# An antibody interface on a ParE-like toxin

An arginine at the start of a helix is the most distinctive residue of this site, reached by both antibody chains at once. It belongs to a type II bacterial toxin-antitoxin system ParE-like toxin domain-containing protein from Gammaproteobacteria. All structures and binding effects described here are computed, and none has been measured.

Target sequence: MSDEQNEIDVYESRRFTSALKKLSDSQLKIVEDEIDVIIKTPEIGVAKKGDLSHIRVHKFDVTNSQALLGYCWNETSIEIYLLS

Starting antibody Fv: VH: EVQLVESGGGLVQPGGSLRLSCAASGFTGGPPDVHWVRQAPGKGLEWLGEIERALGLTDYADSVKGRFTISADTSKNTAYLQMNSLRAEDTAVYYCARSGYGRLGKRKVYWGQGTLVTVSS VL: DIQMTQSPSSLSASVGDRVTITCRASQDDIVYLAWYQQKPGKAPKLLIYSRRPDQSGVPSRFSGSGSGTDFTLTISSLQPEDFATYYCQQYDDSYATFGQGTKVEIK

A model of the two together, with the target as the first chain:
Amino acid sequence: MSDEQNEIDVYESRRFTSALKKLSDSQLKIVEDEIDVIIKTPEIGVAKKGDLSHIRVHKFDVTNSQALLGYCWNETSIEIYLLS
Amino acid sequence: EVQLVESGGGLVQPGGSLRLSCAASGFTGGPPDVHWVRQAPGKGLEWLGEIERALGLTDYADSVKGRFTISADTSKNTAYLQMNSLRAEDTAVYYCARSGYGRLGKRKVYWGQGTLVTVSS
Amino acid sequence: DIQMTQSPSSLSASVGDRVTITCRASQDDIVYLAWYQQKPGKAPKLLIYSRRPDQSGVPSRFSGSGSGTDFTLTISSLQPEDFATYYCQQYDDSYATFGQGTKVEIK
Repeated sequence: MSDEQNEIDVYESRRFTSALKKLSDSQLKIVEDEIDVIIKTPEIGVAKKGDLSHIRVHKFDVTNSQALLGYCWNETSIEIYLLS
Repeated sequence: EVQLVESGGGLVQPGGSLRLSCAASGFTGGPPDVHWVRQAPGKGLEWLGEIERALGLTDYADSVKGRFTISADTSKNTAYLQMNSLRAEDTAVYYCARSGYGRLGKRKVYWGQGTLVTVSS
Repeated sequence: DIQMTQSPSSLSASVGDRVTITCRASQDDIVYLAWYQQKPGKAPKLLIYSRRPDQSGVPSRFSGSGSGTDFTLTISSLQPEDFATYYCQQYDDSYATFGQGTKVEIK
């Protein structure tokens, strides 16, 4: 229980934050919930191949379409770069 | 804790080139946006450009487009500023800064100590 | 590029004074605006991001306001450690631009 107070830092890029501004309130809620999934279980995303192998992609549904969160992570931080 | 260290500054002649480095120490990640900012002696801050380091996407100030190039090496957690066709007015302390947005939309910004570039004959 | 114009360029004030610094953007769009403090020989420090007055670790005497093209940094009661140069910075979808700076000196 006490070790759960060691928090991983979460950083969002400028481009990602700008993409969030285009969402409706309900879409934003869904995306924020999926960011929380990544925070809890960072290995859930599928690693990209090739030069971008440090990027993981988490796929999920937003209303009637699929969305992708692109991120990387390490022991201390999660960095979120992409929403498509 | 993210700690940024600039290096590569020094004396260079007009028309010359110089590459600055911005290395993060303490861990391999950190805020995703890396900026270069300079300050000429006795003058204000001037934003030069940025890179979204993991994807390599860049933006530049009009004043340096075509002469300066920003790049990153994520395996070294390091960003670079390549400066070409240097002029006396490029004399400044060059800072790197890394930024991102935390949860709840709070902006987080970390700065290096700066490295001096002097362009003089 | 968006140009940011600060005023005044310098001011002299006493401890306890209320200090107001303004920043005007060259375009009338709503922008995200930051305020930085810089002391000699040191890197800048972020005080205010956007219109939010509350940054972690920033004294409550610092507040930001404004919209459109006109923005204000207010120090409600100047303290000895507040003598520094202050910069506004616009940072939006395109890129960032700093104002020219405002030096706050002891009277």

Numbering runs sequentially along each chain. Antibody residues carry HC or LC, for heavy or light chain, and unprefixed residues belong to the target.

At the outset, that arginine, R14, forms salt bridges with HC E50 and HC D59 and hydrogen bonds with CDR-L3. CDR-H1 and CDR-H2 cover the strand residues Y11, E79 and Y81, while CDR-H3 runs along V10 and E12. The starting antibody serves as the current lead until a variant improves on it.

## The helix from R14 to K21

HC Y101D + LC V31D + LC Y91G is computed to be favorable and becomes the current lead. In CDR-H3, HC D101 keeps the tyrosine's backbone hydrogen bond to E12 and trades ring contacts with E12 and R14 for a hydrogen bond to T17. In CDR-L1, where valine had no steady partner, LC D31 bonds to S18 and forms a salt bridge with K21. LC G91 gives up the tyrosine's hold on R14. Acidic groups plausibly suit this basic helix, but no single mutation can take the credit.

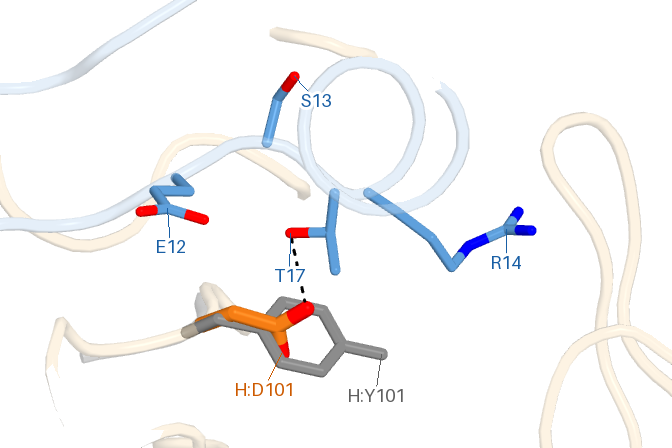
HC Y101D beside E12, S13, R14 and T17, with the old side chain gray, the new one orange and target residues blue. Throughout, dashed lines are the polar contacts of just the one model drawn; some don't hold up in repeat predictions, and the text doesn't count them.

## CDR-H1 against Y11 and Y81

HC P32L + HC L57I gives a much poorer predicted binder. The CDR-H1 proline lies against Y11, E12, S13 and Y81, and leucine keeps these neighbors while adding E79. In CDR-H2, HC I57 meets R15 just as leucine did. Nearby, however, HC T28 loses its hydrogen bond to N74, HC D33 leaves S13 and HC L55 leaves I55, suggesting a disturbed fit.

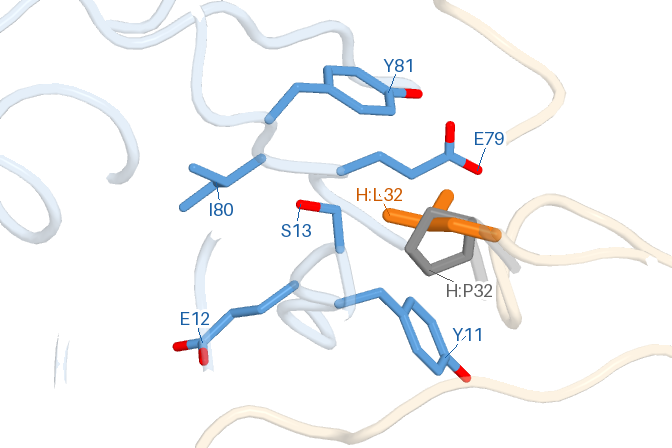
HC P32L among Y11, E12, S13, E79 and Y81.

HC P32L alone is also computed to be strongly unfavorable. No reliable pose emerges, so the new contacts cannot be read, but this mutation is evidently sufficient for a large loss. Proline restricts the backbone and occupies little room, and either property may matter here.

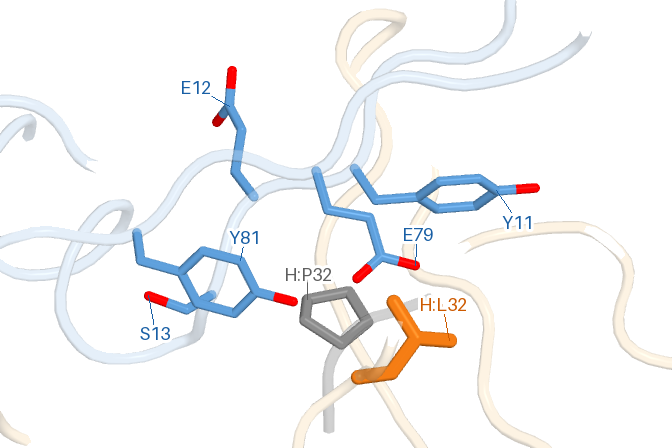
HC P32L with Y11, E12, S13, E79 and Y81.

With HC P32L + HC D101R, the antibody is again a far poorer predicted binder, and its placement is uncertain. The arginine replaces an aspartate bonded to T17, but its own effect cannot be separated from that of the leucine.

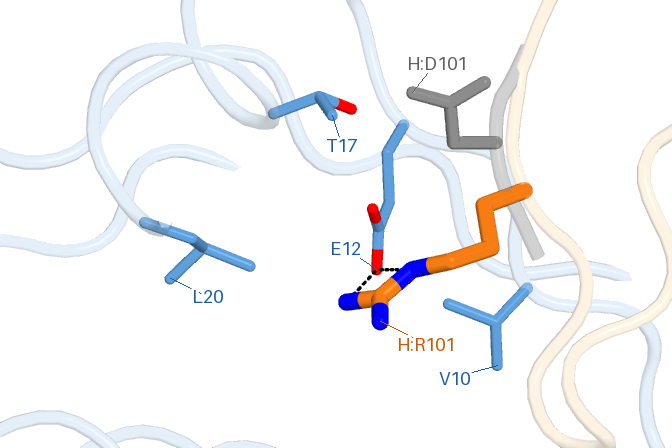
HC D101R near V10, E12, T17 and L20.

## The flanks at K21 and H54

LC D31Q leaves predicted binding essentially unchanged, and the current lead keeps its aspartate. Glutamine rests against K21, without the salt bridge or the hydrogen bonds to S18 and K21. Meanwhile LC D92 forms its own bridge to K21 and LC Y32 moves against that lysine. These neighbors may compensate, so a charge at LC position 31 appears dispensable.

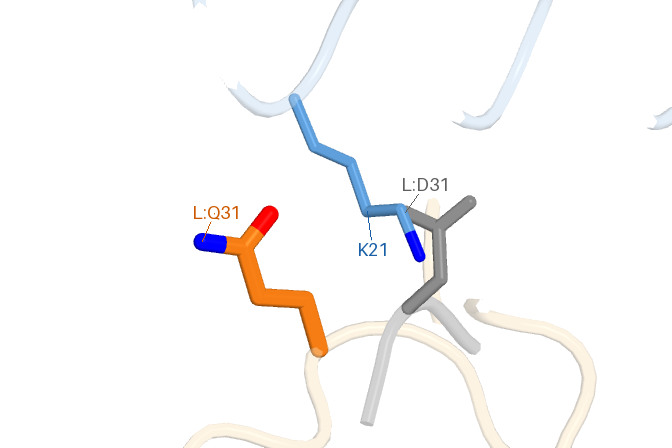
LC D31Q beside K21, with the old binder superimposed on the new pose.

HC A54M + HC D59T, both in CDR-H2, yields a better predicted binder and is carried forward as the current lead. Alanine lay against only Y81, whereas methionine also reaches H54, I55 and C72. A long, flexible, nonpolar side chain suits such a patch of aromatic and hydrophobic groups. HC T59 surrenders the salt bridge to R15 and finds no steady replacement. The added packing is the likelier source of the gain, though the mutations are not tested apart.

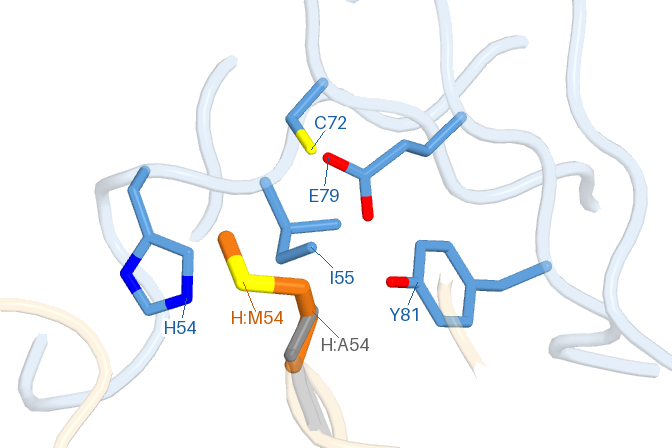
HC A54M among H54, I55, C72, E79 and Y81.

## The loops surrounding Y11, E12 and R14

HC P31G + HC D101R + LC Y32N is computed to be highly unfavorable. HC G31 exchanges proline's contact with Y11 for a backbone hydrogen bond to E79. HC R101 retains the backbone bond to E12, but loses the aspartate's hydrogen bond to T17 and its salt bridge to R14, present in this lead, and brings positive charge near K21. LC N32 lacks the tyrosine's contact with R14. Repulsion, lost packing and a looser CDR-H1 could all contribute.

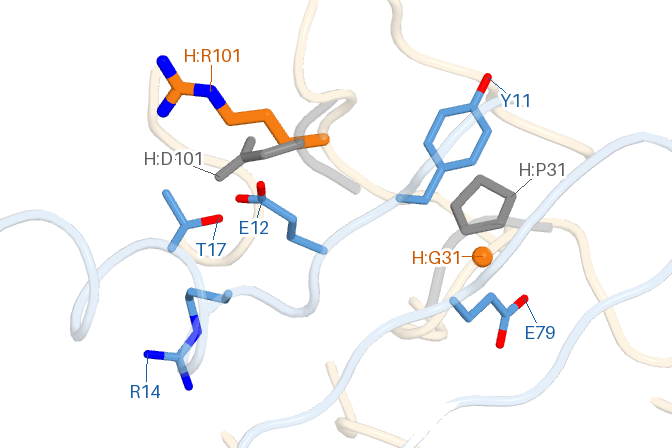
HC D101R and HC P31G with Y11, E12, R14, T17 and E79.

The single mutation HC G100R produces a far poorer predicted binder. This CDR-H3 glycine only grazes E12, and the arginine variant has no dependable pose to interpret. An acidic neighbor might seem to invite arginine, but the loop may lack room for it or need a backbone conformation that glycine adopts more easily.

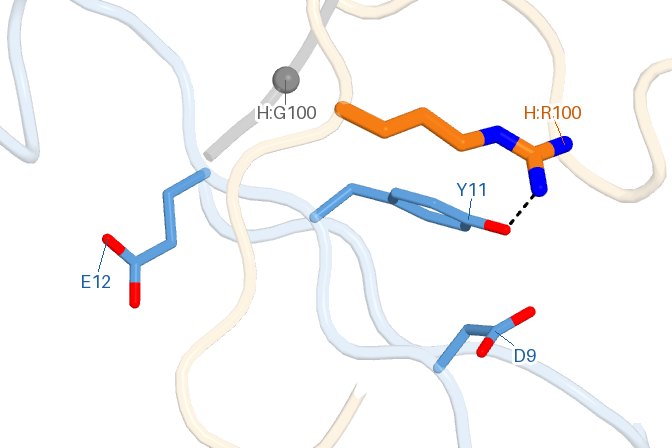
HC G100R near D9, Y11 and E12.

HC G29F + HC P31A, in CDR-H1, is computed to be unfavorable. Glycine made only glancing contact with the target, while phenylalanine spreads across C72, W73, N74, S77, I78 and E79. HC A31 gains a backbone bond to E79 but gives up Y11, and HC T28 loses its backbone bond to N74. The broader contact may not repay the disturbance to the loop, although either mutation could be responsible.

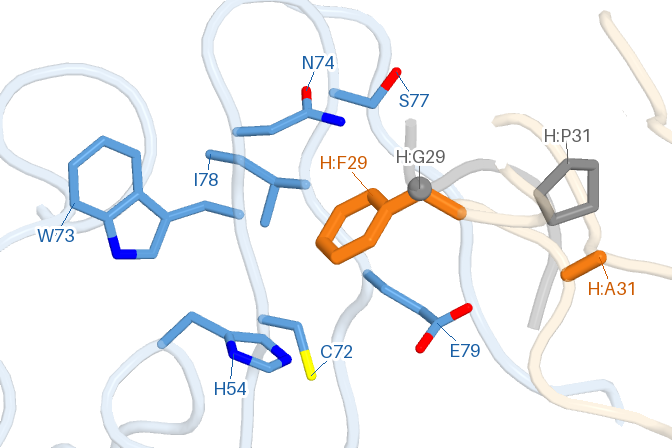
HC G29F and HC P31A with H54, C72, W73, N74, S77, I78 and E79.

LC G91L makes a better predicted binder, which takes over as the current lead. Like glycine, the CDR-L3 leucine hardly meets R14, so direct contact does not explain the gain. Around it, HC E50 settles against R14 and HC E52 against R15, while LC Y32 leaves R14, HC L57 and LC D93 leave R15, and HC D101 comes near the like-charged E12. Leucine may act indirectly, by supporting the loops around R14.

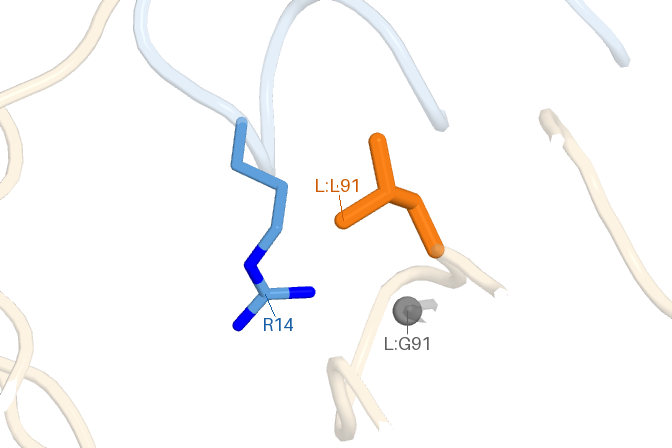
LC G91L beside R14.

On this new background, HC P32L + HC D101R is computed to be severely unfavorable. Arginine would remove the like-charge pairing of HC D101 with E12, yet the prediction gives no trustworthy pose. As before, losing the proline could account for the result by itself.

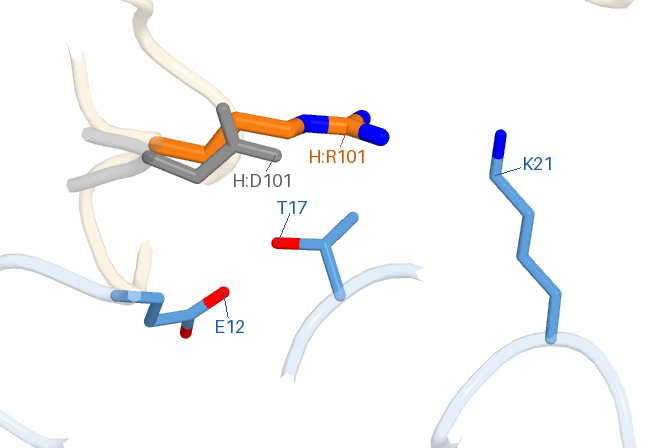
HC D101R near E12, T17 and K21.

HC D101R + LC S94D is a poorer predicted binder than the current lead. HC R101 keeps the backbone bond to E12 and adds a salt bridge to it. In CDR-L3, LC D94 makes a backbone hydrogen bond to R14, which serine only brushed. However, LC D31 loses its contact with S18 and its bridge to K22, and LC Y32 no longer bonds to the T17 backbone. The weakened hold of CDR-L1 on the helix may outweigh the new pairings.

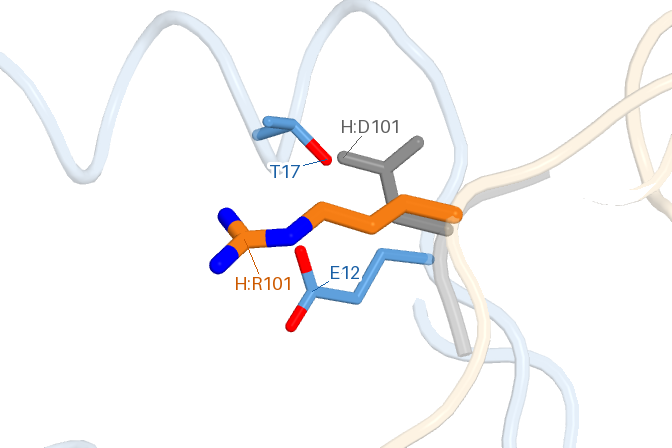
HC D101R beside E12 and T17.

For HC P32L + HC M54G, the computed effect is strongly unfavorable. HC L32 extends to E12 and E79, while HC D33 slips from S13 and HC E50 lies less closely against R14. HC G54 all but abandons the methionine's contacts with H54, C72 and Y81. Removing that nearby bulk does not rescue the leucine and probably carries its own cost.

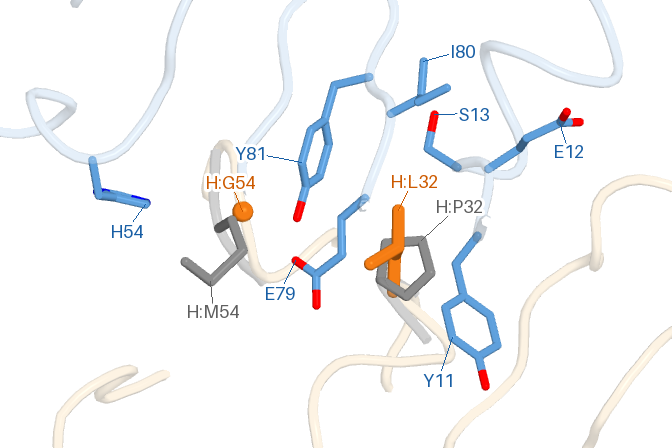
HC P32L and HC M54G with Y11, E12, S13, H54, E79 and Y81.

HC G100E results in a much poorer predicted binder. Glutamate lies against Y11, which glycine only skimmed, but HC T28 loses its hydrogen bond to T76 and HC E50 its close fit against R14. Since both charges fare badly here, limited space or backbone geometry is a better explanation than repulsion from E12.

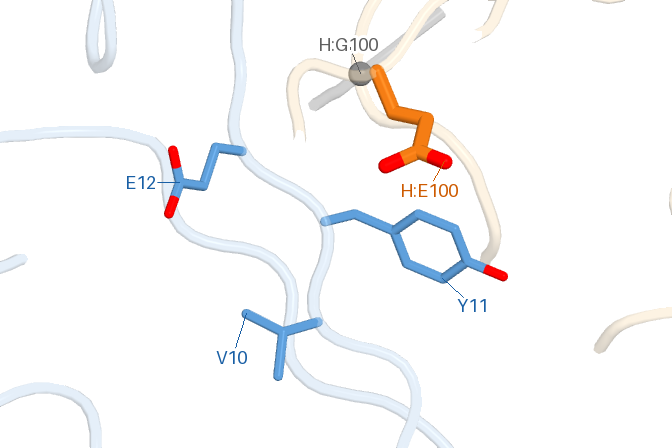
HC G100E beside V10, Y11 and E12.

HC D101R + HC G102R + LC Y32D is computed to be unfavorable. HC R101 keeps its contacts with the E12 backbone and T17. HC R102, replacing a glycine that grazed V10, bridges to D9 and lies against Y11. LC D32 pairs with K21 but forfeits the tyrosine's packing along the helix and its bond to the T17 backbone. Existing salt bridges also disappear, from LC D31 to K22 and LC R51 to E12, so the new ion pairs seem to come at the expense of established contacts.

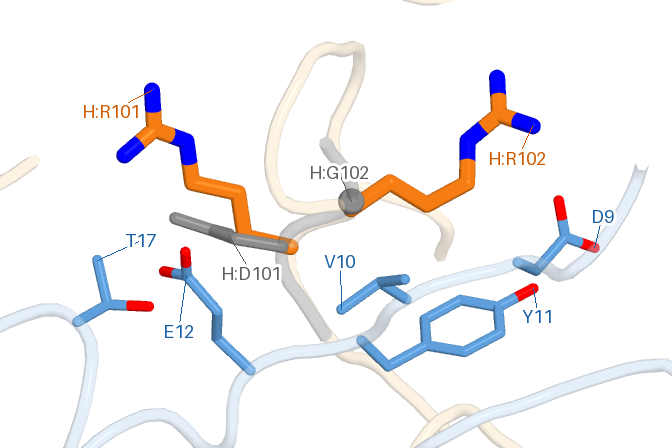
HC D101R and HC G102R with D9, V10, Y11, E12 and T17.

## What the site favors

The best design carries HC A54M + HC D59T + HC Y101D + LC V31D + LC Y91L. It is a far better predicted binder than the starting antibody, with a confidently modelled interface.

Final antibody Fv: VH: EVQLVESGGGLVQPGGSLRLSCAASGFTGGPPDVHWVRQAPGKGLEWLGEIERMLGLTTYADSVKGRFTISADTSKNTAYLQMNSLRAEDTAVYYCARSGDGRLGKRKVYWGQGTLVTVSS VL: DIQMTQSPSSLSASVGDRVTITCRASQDDIDYLAWYQQKPGKAPKLLIYSRRPDQSGVPSRFSGSGSGTDFTLTISSLQPEDFATYYCQQLDDSYATFGQGTKVEIK

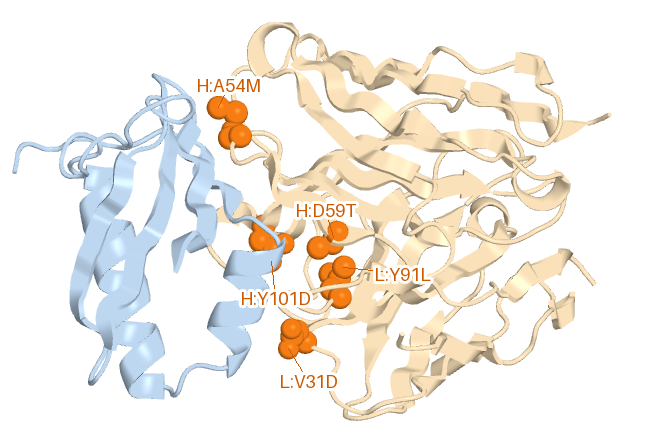
The whole final complex, with the target pale blue, the binder pale orange and side chains that differ from the start as orange spheres.

The predictions favor acidic and hydrogen-bonding partners along the basic helix. HC E50, HC D33, LC D92 and LC D93 surround R14, while LC D31 and the aromatic LC Y32 cover T17 through K22, with glutamine tolerated at LC position 31. Leucine is preferred to glycine at LC position 91. Acidic residues elsewhere on the target take basic partners, HC R53 for E79 and HC R103 for D36, though neither position is varied here.

Around Y81, the predictions favor nonpolar side chains: HC M54 toward H54 and C72, and HC L55 toward I55 and L83. Against Y11 and E12, they favor compact residues that preserve loop shape, above all HC P32 and HC G100, and probably HC P31, with HC D101 bonding to the E12 backbone.

The changes to avoid are leucine at HC position 32 and a long charged side chain at HC position 100. Arginine at HC position 101 and replacements of LC Y32 appear only in poorer predicted binders, though always alongside other mutations. On this target, an extra salt bridge or a wider contact is not predicted to help when it unsettles the neighboring loops.